Substitutions in a minibinder against a DUF2141 domain-containing protein

The target is a DUF2141 domain-containing protein from Marispirochaeta aestuarii.

Target sequence: MVNFSYMQSQEKTGFFFLLVLLCFPVLRMEAEKLYTVTGSITSSRPGTVYLQIVDEAGFNEEETGFFRGAIIEISSPDESPGLFTLENIPPGTYGIRSFLDTNGNGKIDFSLRGIEPWGTYRPVRPFMRGPRFREIAFFLDGNLEDIEVILK

Starting minibinder: MEEVKELIKKLTSEQRKKFLKALMKEAEENGKASEEIIEIMIELVEKDGTKEDRRAVYWARNYYNYYNQ

In silico complex, binder last:
């Protein structure tokens, strides 16, 4: 026969696990909600567009940063914009930036002799500097549809 | 413009750096620069600019292009 002290210990251990599970629901990792961002890219020129969604660390090119990219081919910019979809984005604070790859190397080109159109969602055009993350930042807490990114 | 580019080639490196700094300061104070001033800054910065100067001139050109196509 299990003595009262031993039975209380076993019951308290099992009961304690139940209470902890019931009393600390915040400790359970909630099912991750993942969102989709869709939109269009308006460009004055045809070509290959690189677009990315990043958090602040990713914007600053830190190893811990979040990054998702899309590559969009625009063949007839006067007739239709490029379309993009970014899937499986967790809730968070992000920026979206994009550029037209004018030399085919897949990287933004800071060449002074070329023209690489670029743009951000939450558009900004600072003089003599690039955008800051806080200037383009938005909080994603649901699907974001039909945004427009203008490359100029 | 070709005459200005030839004159810039005749400056010393230190003269080009001083000229670039003056033009960038003026442009920053005005919050804009003409196409001609941007072209002069490009010429100067390619020869004697820092990486930071190149980036600033790059953005100035993009700003001009955005508003003037």
């Amino acid at each position: 026969m299990v003595n009262f002290s031993y039975m209380q210990s076993q019951e308290k251990t099992g009961f304690f696990f139940l209470l902890v599970l019931l009393c600390f629901p915040v400790l359970r990792m909630e099912a991750e909600k993942l969102y989709t961002v869709t939109g269009s890219i308006t460009s004055s020129r045809p070509g290959t567009v690189y677009l990315q969604i990043v958090d602040e660390a990713g914007f600053n090119e830190e190893e811990t940063g979040f990054f998702r990219g899309a590559i969009i081919e625009i063949s007839s910019p006067d007739e239709s914009p490029g379309l993009f979809t970014l899937e499986n984005i967790p809730p968070g604070t992000y920026g979206i930036r994009s550029f037209l790859d004018t030399n085919g190397n897949g990287k933004i080109d800071f060449s002074l002799r070329g023209i690489e159109p670029w743009g951000t969602y939450r558009p900004v055009r600072p003089f003599m500097r690039g955008p800051r993350f806080r200037e383009i930042a938005f909080f994603l807490d649901g699907n974001l549809e039909d945004i427009e990114v203008i490359l100029k | 413009m070709e005459e200005v580019k030839e004159l810039i080639k005749k400056l010393t490196s230190e003269q080009r750096k001083k000229f670039l700094k003056a033009l960038m300061k003026e442009a920053e104070e005005n919050g804009k620069a003409s196409e001609e001033i941007i072209e002069i800054m490009i010429e100067l910065v390619e020869k004697d600019g820092t990486k930071e100067d190149r980036r600033a001139v790059y953005w100035a050109r993009n700003y001009y292009n955005y508003y003037n196509q």

All structures and effects on binding described here come from computed models of the complex, not from measurements.

1. The first variant puts phenylalanine in place of Ile42, which lies in the binder's third helix and rests against the target's Leu112 and Arg113. It comes out far behind in the prediction, so the starting sequence remains the working design. No reliable binding position emerges. A rigid aromatic ring may be too bulky for the space that isoleucine fills.

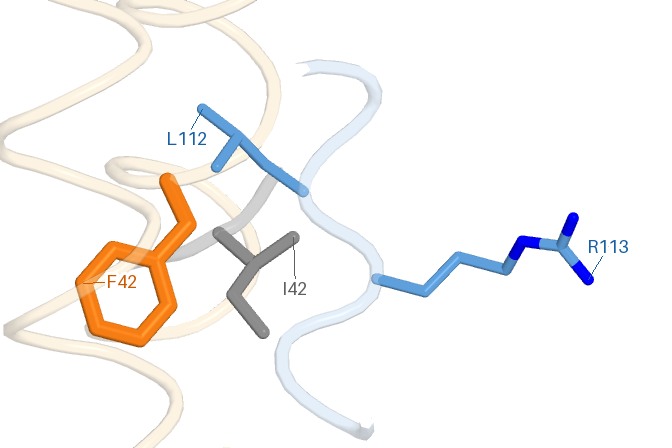
Phenylalanine in place of binder Ile42 near target Leu112 and Arg113, with the old side chain gray, the new one orange and target residues blue. Dashes in these pictures mark polar contacts in a single prediction; some don't hold up in repeat predictions, and the text doesn't count them.

2. Valine goes in place of Trp59, in the binder's fourth helix. The tryptophan lies against the target's Phe110, Trp118 and the loop from Met128 to Pro131. This variant is predicted to bind more weakly and is dropped. Its placement is uncertain, but a short, branched side chain probably cannot span the surface that the broad indole ring covers.

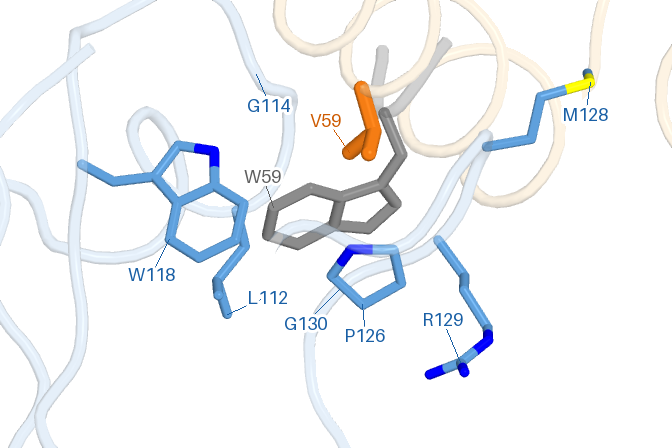
Valine in place of binder Trp59, with target residues including Trp118, Met128, Arg129 and Gly130.

3. Histidine is tried in place of Tyr63, a fourth-helix residue that contacts the target's Arg125, Pro126 and Phe127. The variant outperforms the starting sequence in silico and becomes the working design. His63 keeps the contacts with Arg125 and Phe127. The smaller ring may sit more comfortably along this loop, though no new interaction accounts for the gain.

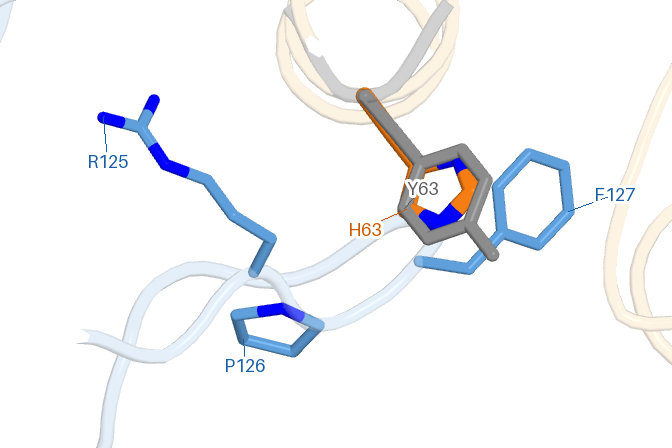
Histidine in place of binder Tyr63, beside target Arg125, Pro126 and Phe127.

4. Next comes tryptophan in place of Arg54, which leans from the binder's fourth helix onto the target's Leu112. The substitution is expected to hurt and is not kept. The model cannot place this binder with confidence. Arginine can bend to lay its hydrocarbon portion against a leucine, whereas a wide, stiff ring may be hard to accommodate here.

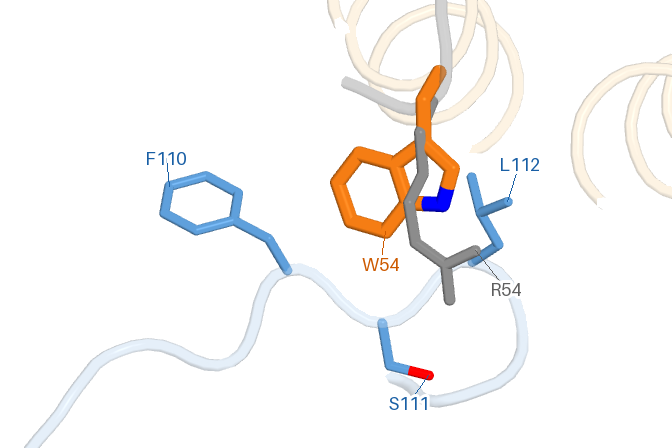
Tryptophan in place of binder Arg54, with target Phe110, Ser111 and Leu112.

5. This variant has glycine in place of Lys32, a binder loop residue that only grazes the target's Phe127. It underperforms in silico, and lysine stays. No dependable arrangement of the complex is found, and losing so faint a contact hardly explains the result. Glycine might loosen the loop, but that is conjecture.

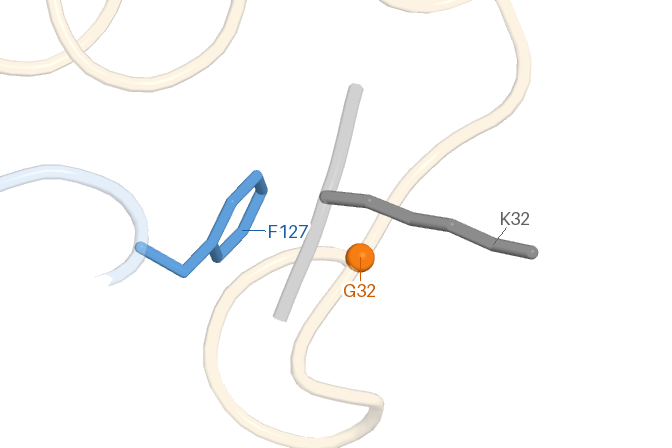
Glycine in place of binder Lys32, near target Phe127.

6. Leucine is introduced in place of Tyr66, near the end of the binder's fourth helix. The tyrosine rests on the target's Arg125 and Lys152 and forms a hydrogen bond with Lys152 that involves the backbone. Binding is predicted to be weaker, so the working design stands. The binder's position is left unresolved. Leucine offers neither a flat aromatic face nor a hydroxyl, and either could matter beside these long, basic side chains.

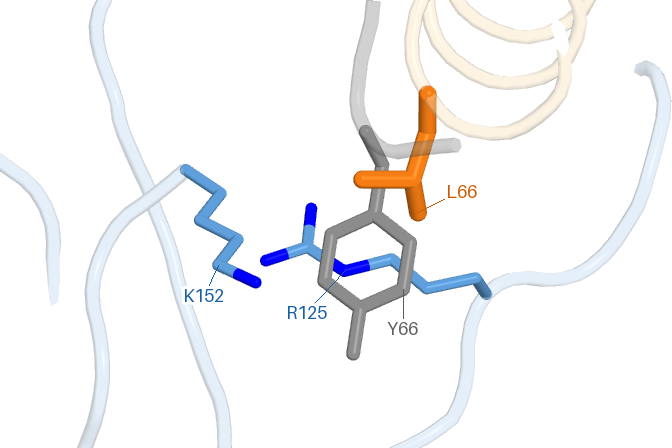
Leucine in place of binder Tyr66, beside target Arg125 and Lys152.

7. In the binder's second helix, phenylalanine goes in place of Ala27, whose methyl group meets the target's Phe127. The substitution is predicted to be severely damaging and is discarded. There is no trustworthy model of the new contacts. Since alanine already reaches the target's ring, a much larger side chain would probably crowd it.

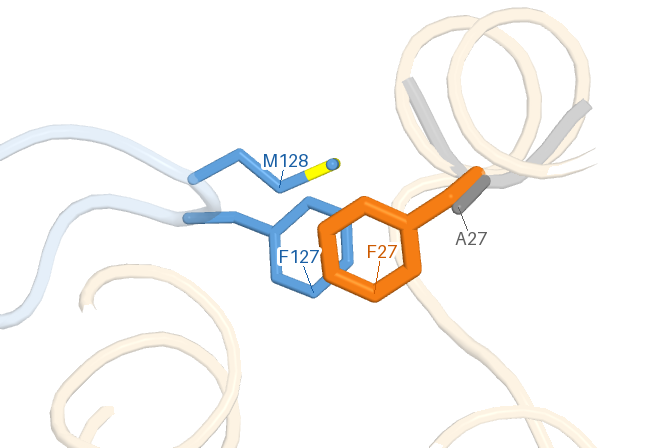
Phenylalanine in place of binder Ala27, laid onto the earlier design's pose, with target Phe127 and Met128.

8. Aspartate is put in place of Asn62, in the binder's fourth helix. The asparagine hydrogen-bonds to the target's Trp118 and Arg125 and also rests against Trp118. This variant is predicted to bind much more tightly and becomes the working design, retaining His63. Asp62 preserves the hydrogen bond to Trp118, touches the target's Ile115 and forms a salt bridge with Arg125. Adding a negative charge next to that arginine, with almost no change in size, is the likely benefit. The gain comes even though the binder's Glu43 and Glu46 lose their salt bridges to the target's Arg113, and its Ile42 loses touch with the target's Leu112.

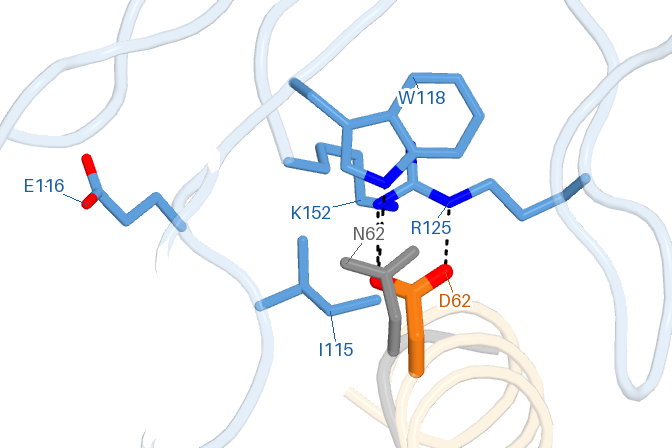
Aspartate in place of binder Asn62, with target residues including Ile115, Trp118 and Arg125.

9. Histidine goes in place of Tyr58, a fourth-helix residue that lies against the target's Phe110. The variant falls far behind in the prediction, and the working design is unchanged. The complex is too uncertain for its contacts to be read. A small polar ring is probably a poor partner for this largely nonpolar part of the target.

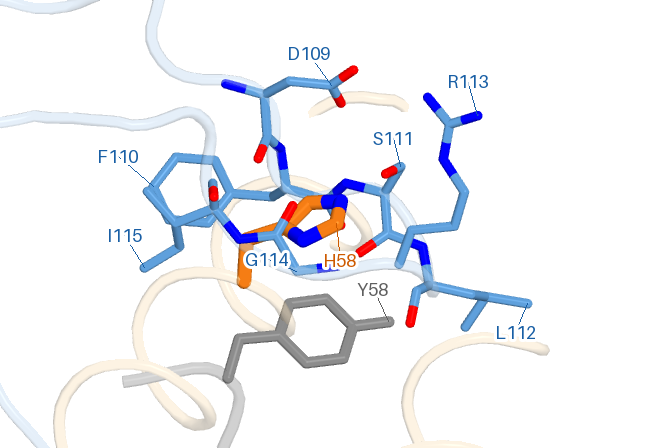
Histidine in place of binder Tyr58, laid onto the earlier design's pose, with the target stretch from Asp109 to Ile115.

10. Leucine is tried in place of Lys32, the binder loop residue that just brushes the target's Phe127. It underperforms badly in silico and is not carried forward. Leu32 makes equally little contact with Phe127, while the binder's His63 gains a hydrogen bond to the backbone of the target's Arg125. These contacts do not explain the loss.

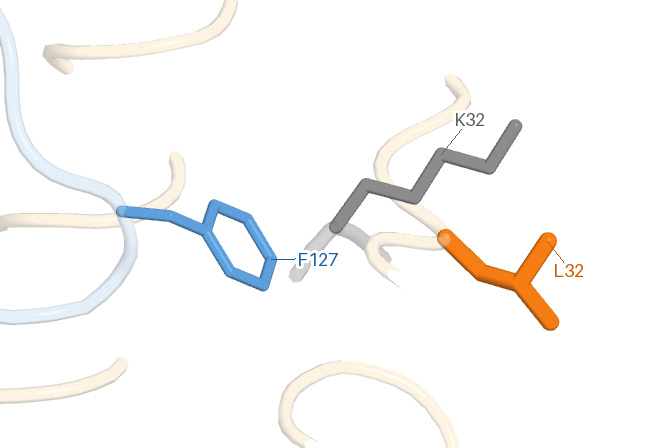
Leucine in place of binder Lys32, near target Phe127.

11. The next variant carries phenylalanine in place of Ala56, which faces the target's Met128 from the binder's fourth helix. This is expected to hurt a great deal, so alanine is retained. The prediction settles on no convincing placement. As at binder position 27, the target probably approaches too closely to leave room for a ring.

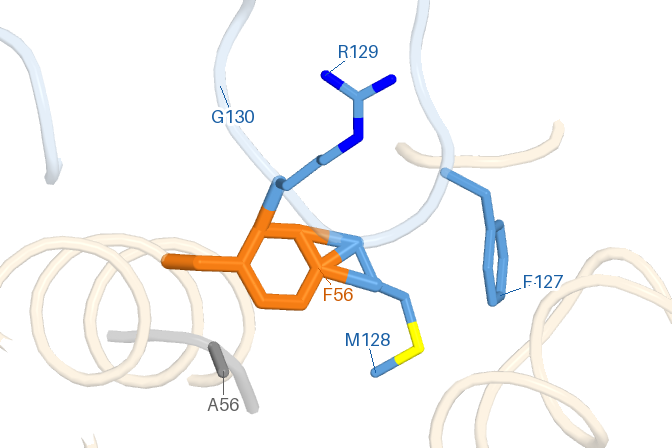
Phenylalanine in place of binder Ala56, with target Phe127, Met128, Arg129 and Gly130.

12. Isoleucine goes in place of Tyr58, whose ring still rests on the target's Phe110. The variant comes out ahead in the prediction, and Ile58 joins Asp62 and His63 in the working design. It contacts the target's Phe110, Ser111, Leu112 and Ile115, while the binder's Ile42, Val45 and Arg54 also gain contact with Leu112. A compact, branched hydrocarbon seems to nestle into this loop better than tyrosine. Histidine is also smaller than tyrosine, so its poor showing suggests that nonpolar character or shape matters as well as size.

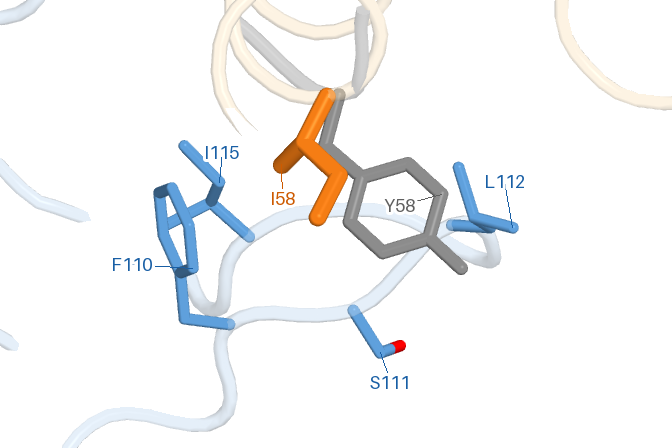
Isoleucine in place of binder Tyr58, among target Phe110, Ser111, Leu112 and Ile115.

13. Arginine is introduced in place of Trp59, which now touches the target's Phe110, Ile115, Trp118 and Met128 through Pro131. Weaker binding is predicted, and tryptophan stays. Arg59 reaches much of the same surface but misses Trp118 and Pro131. The binder's Ile58 and Ala60 gain contacts, but its Val45 leaves the target's Leu112, and its Asp62 and Tyr66 lose their hydrogen bonds to the target's Trp118 and Lys152. Together with the valine variant, this suggests that the site needs a broad, mostly nonpolar side chain, and that length alone is insufficient.

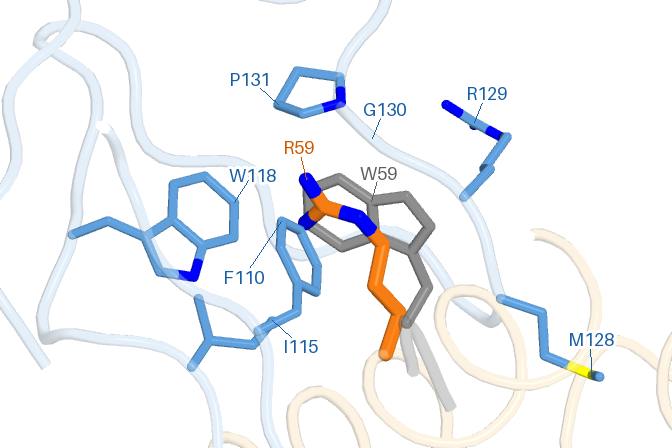
Arginine in place of binder Trp59, with target Phe110, Ile115, Trp118 and Met128 through Pro131.

14. Isoleucine is tried in place of Arg54, again the binder's neighbor to the target's Leu112. The substitution is predicted to be tolerated, with no clear advantage, so the working design keeps arginine. Ile54 maintains the Leu112 contact, and the binder's Val57 now touches that leucine too. The positive charge appears dispensable here.

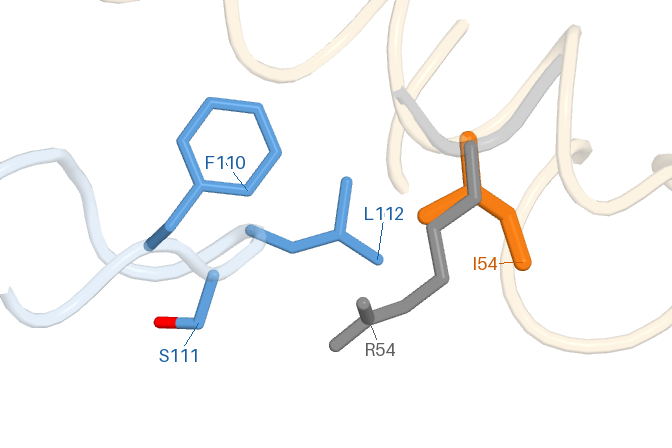
Isoleucine in place of binder Arg54, with target Phe110, Ser111 and Leu112.

15. Glycine in place of Lys32 returns, now in a binder containing Ile58, Asp62 and His63, where the lysine still only skims the target's Phe127. The variant comes out about level in the prediction and is not adopted. Gly32 is likewise at the fringe of the contact. The same substitution underperforms in variant 5, so its effect may depend on the rest of the binder. Perhaps an interface better anchored elsewhere can absorb a more flexible loop.

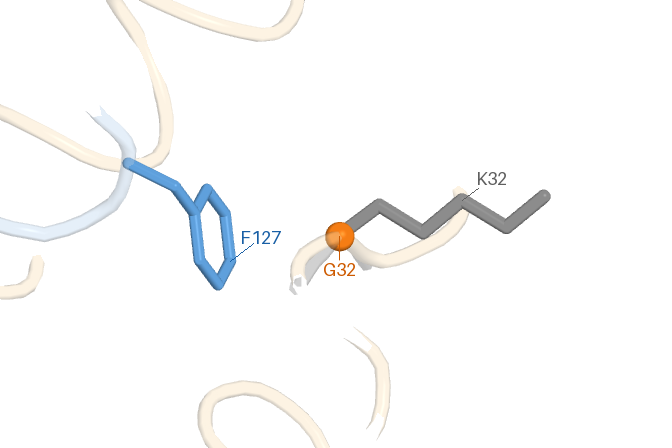
Glycine in place of binder Lys32, shown with target Phe127.

16. Lysine goes in place of Arg54, exchanging one long, basic binder side chain for another beside the target's Leu112. Predicted binding is essentially unchanged, and arginine remains. Lys54 scarcely reaches Leu112, and the binder's Ile42 loses its contact with that residue. Position 54 thus seems to contribute little, accepting lysine or isoleucine although apparently not the bulk of tryptophan.

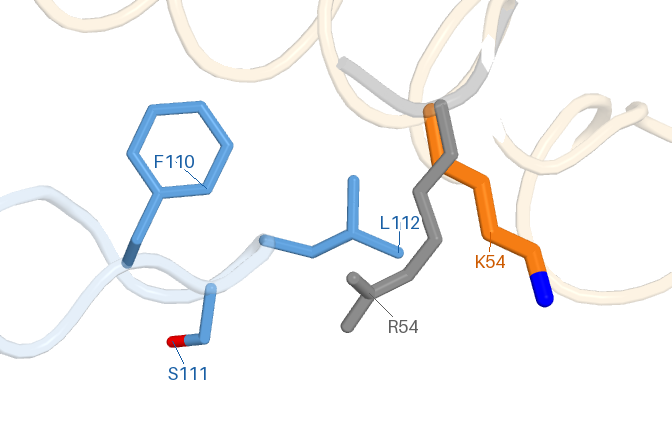
Lysine in place of binder Arg54, with target Phe110, Ser111 and Leu112.

The best design overall is variant 12, with isoleucine in place of Tyr58, aspartate in place of Asn62 and histidine in place of Tyr63. It comes out far ahead of the starting design in the prediction, and its interface is modelled with confidence.

Final minibinder: MEEVKELIKKLTSEQRKKFLKALMKEAEENGKASEEIIEIMIELVEKDGTKEDRRAVIWARDHYNYYNQ

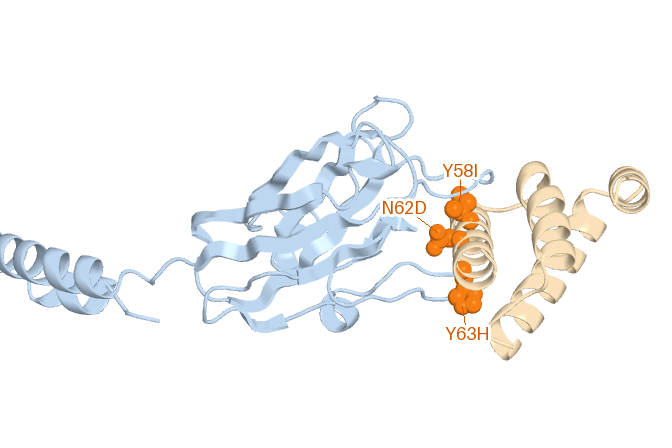
The whole final complex, with the target pale blue, the binder pale orange and the side chains that differ from the start as orange spheres.

Against this target, the predictions favor an interface carried mainly by the binder's fourth helix, which meets target loops around Phe110 to Ile115 and Arg125 to Pro131. Binder position 59 does best with tryptophan, bridging both loops and the target's Trp118. Position 58 favors a branched, nonpolar side chain against the target's Phe110, Leu112 and Ile115. The largest single predicted gain comes from aspartate at position 62, where it pairs with the target's Arg125 and hydrogen-bonds to Trp118. Histidine is preferred to tyrosine at position 63, beside the target's Phe127, and tyrosine to leucine at position 66, beside the target's Arg125 and Lys152.

The predictions also favor keeping alanine at binder positions 27 and 56, opposite the target's Phe127 and Met128, and isoleucine at position 42, opposite Leu112. Salt bridges to the target's Arg113 appear unnecessary. Binder position 54 allows some latitude, while neither replacement for its Lys32 helps. The changes to avoid are large aromatic rings at binder positions 27, 42, 54 and 56, histidine at 58, leucine at 32, and a small or charged replacement for Trp59.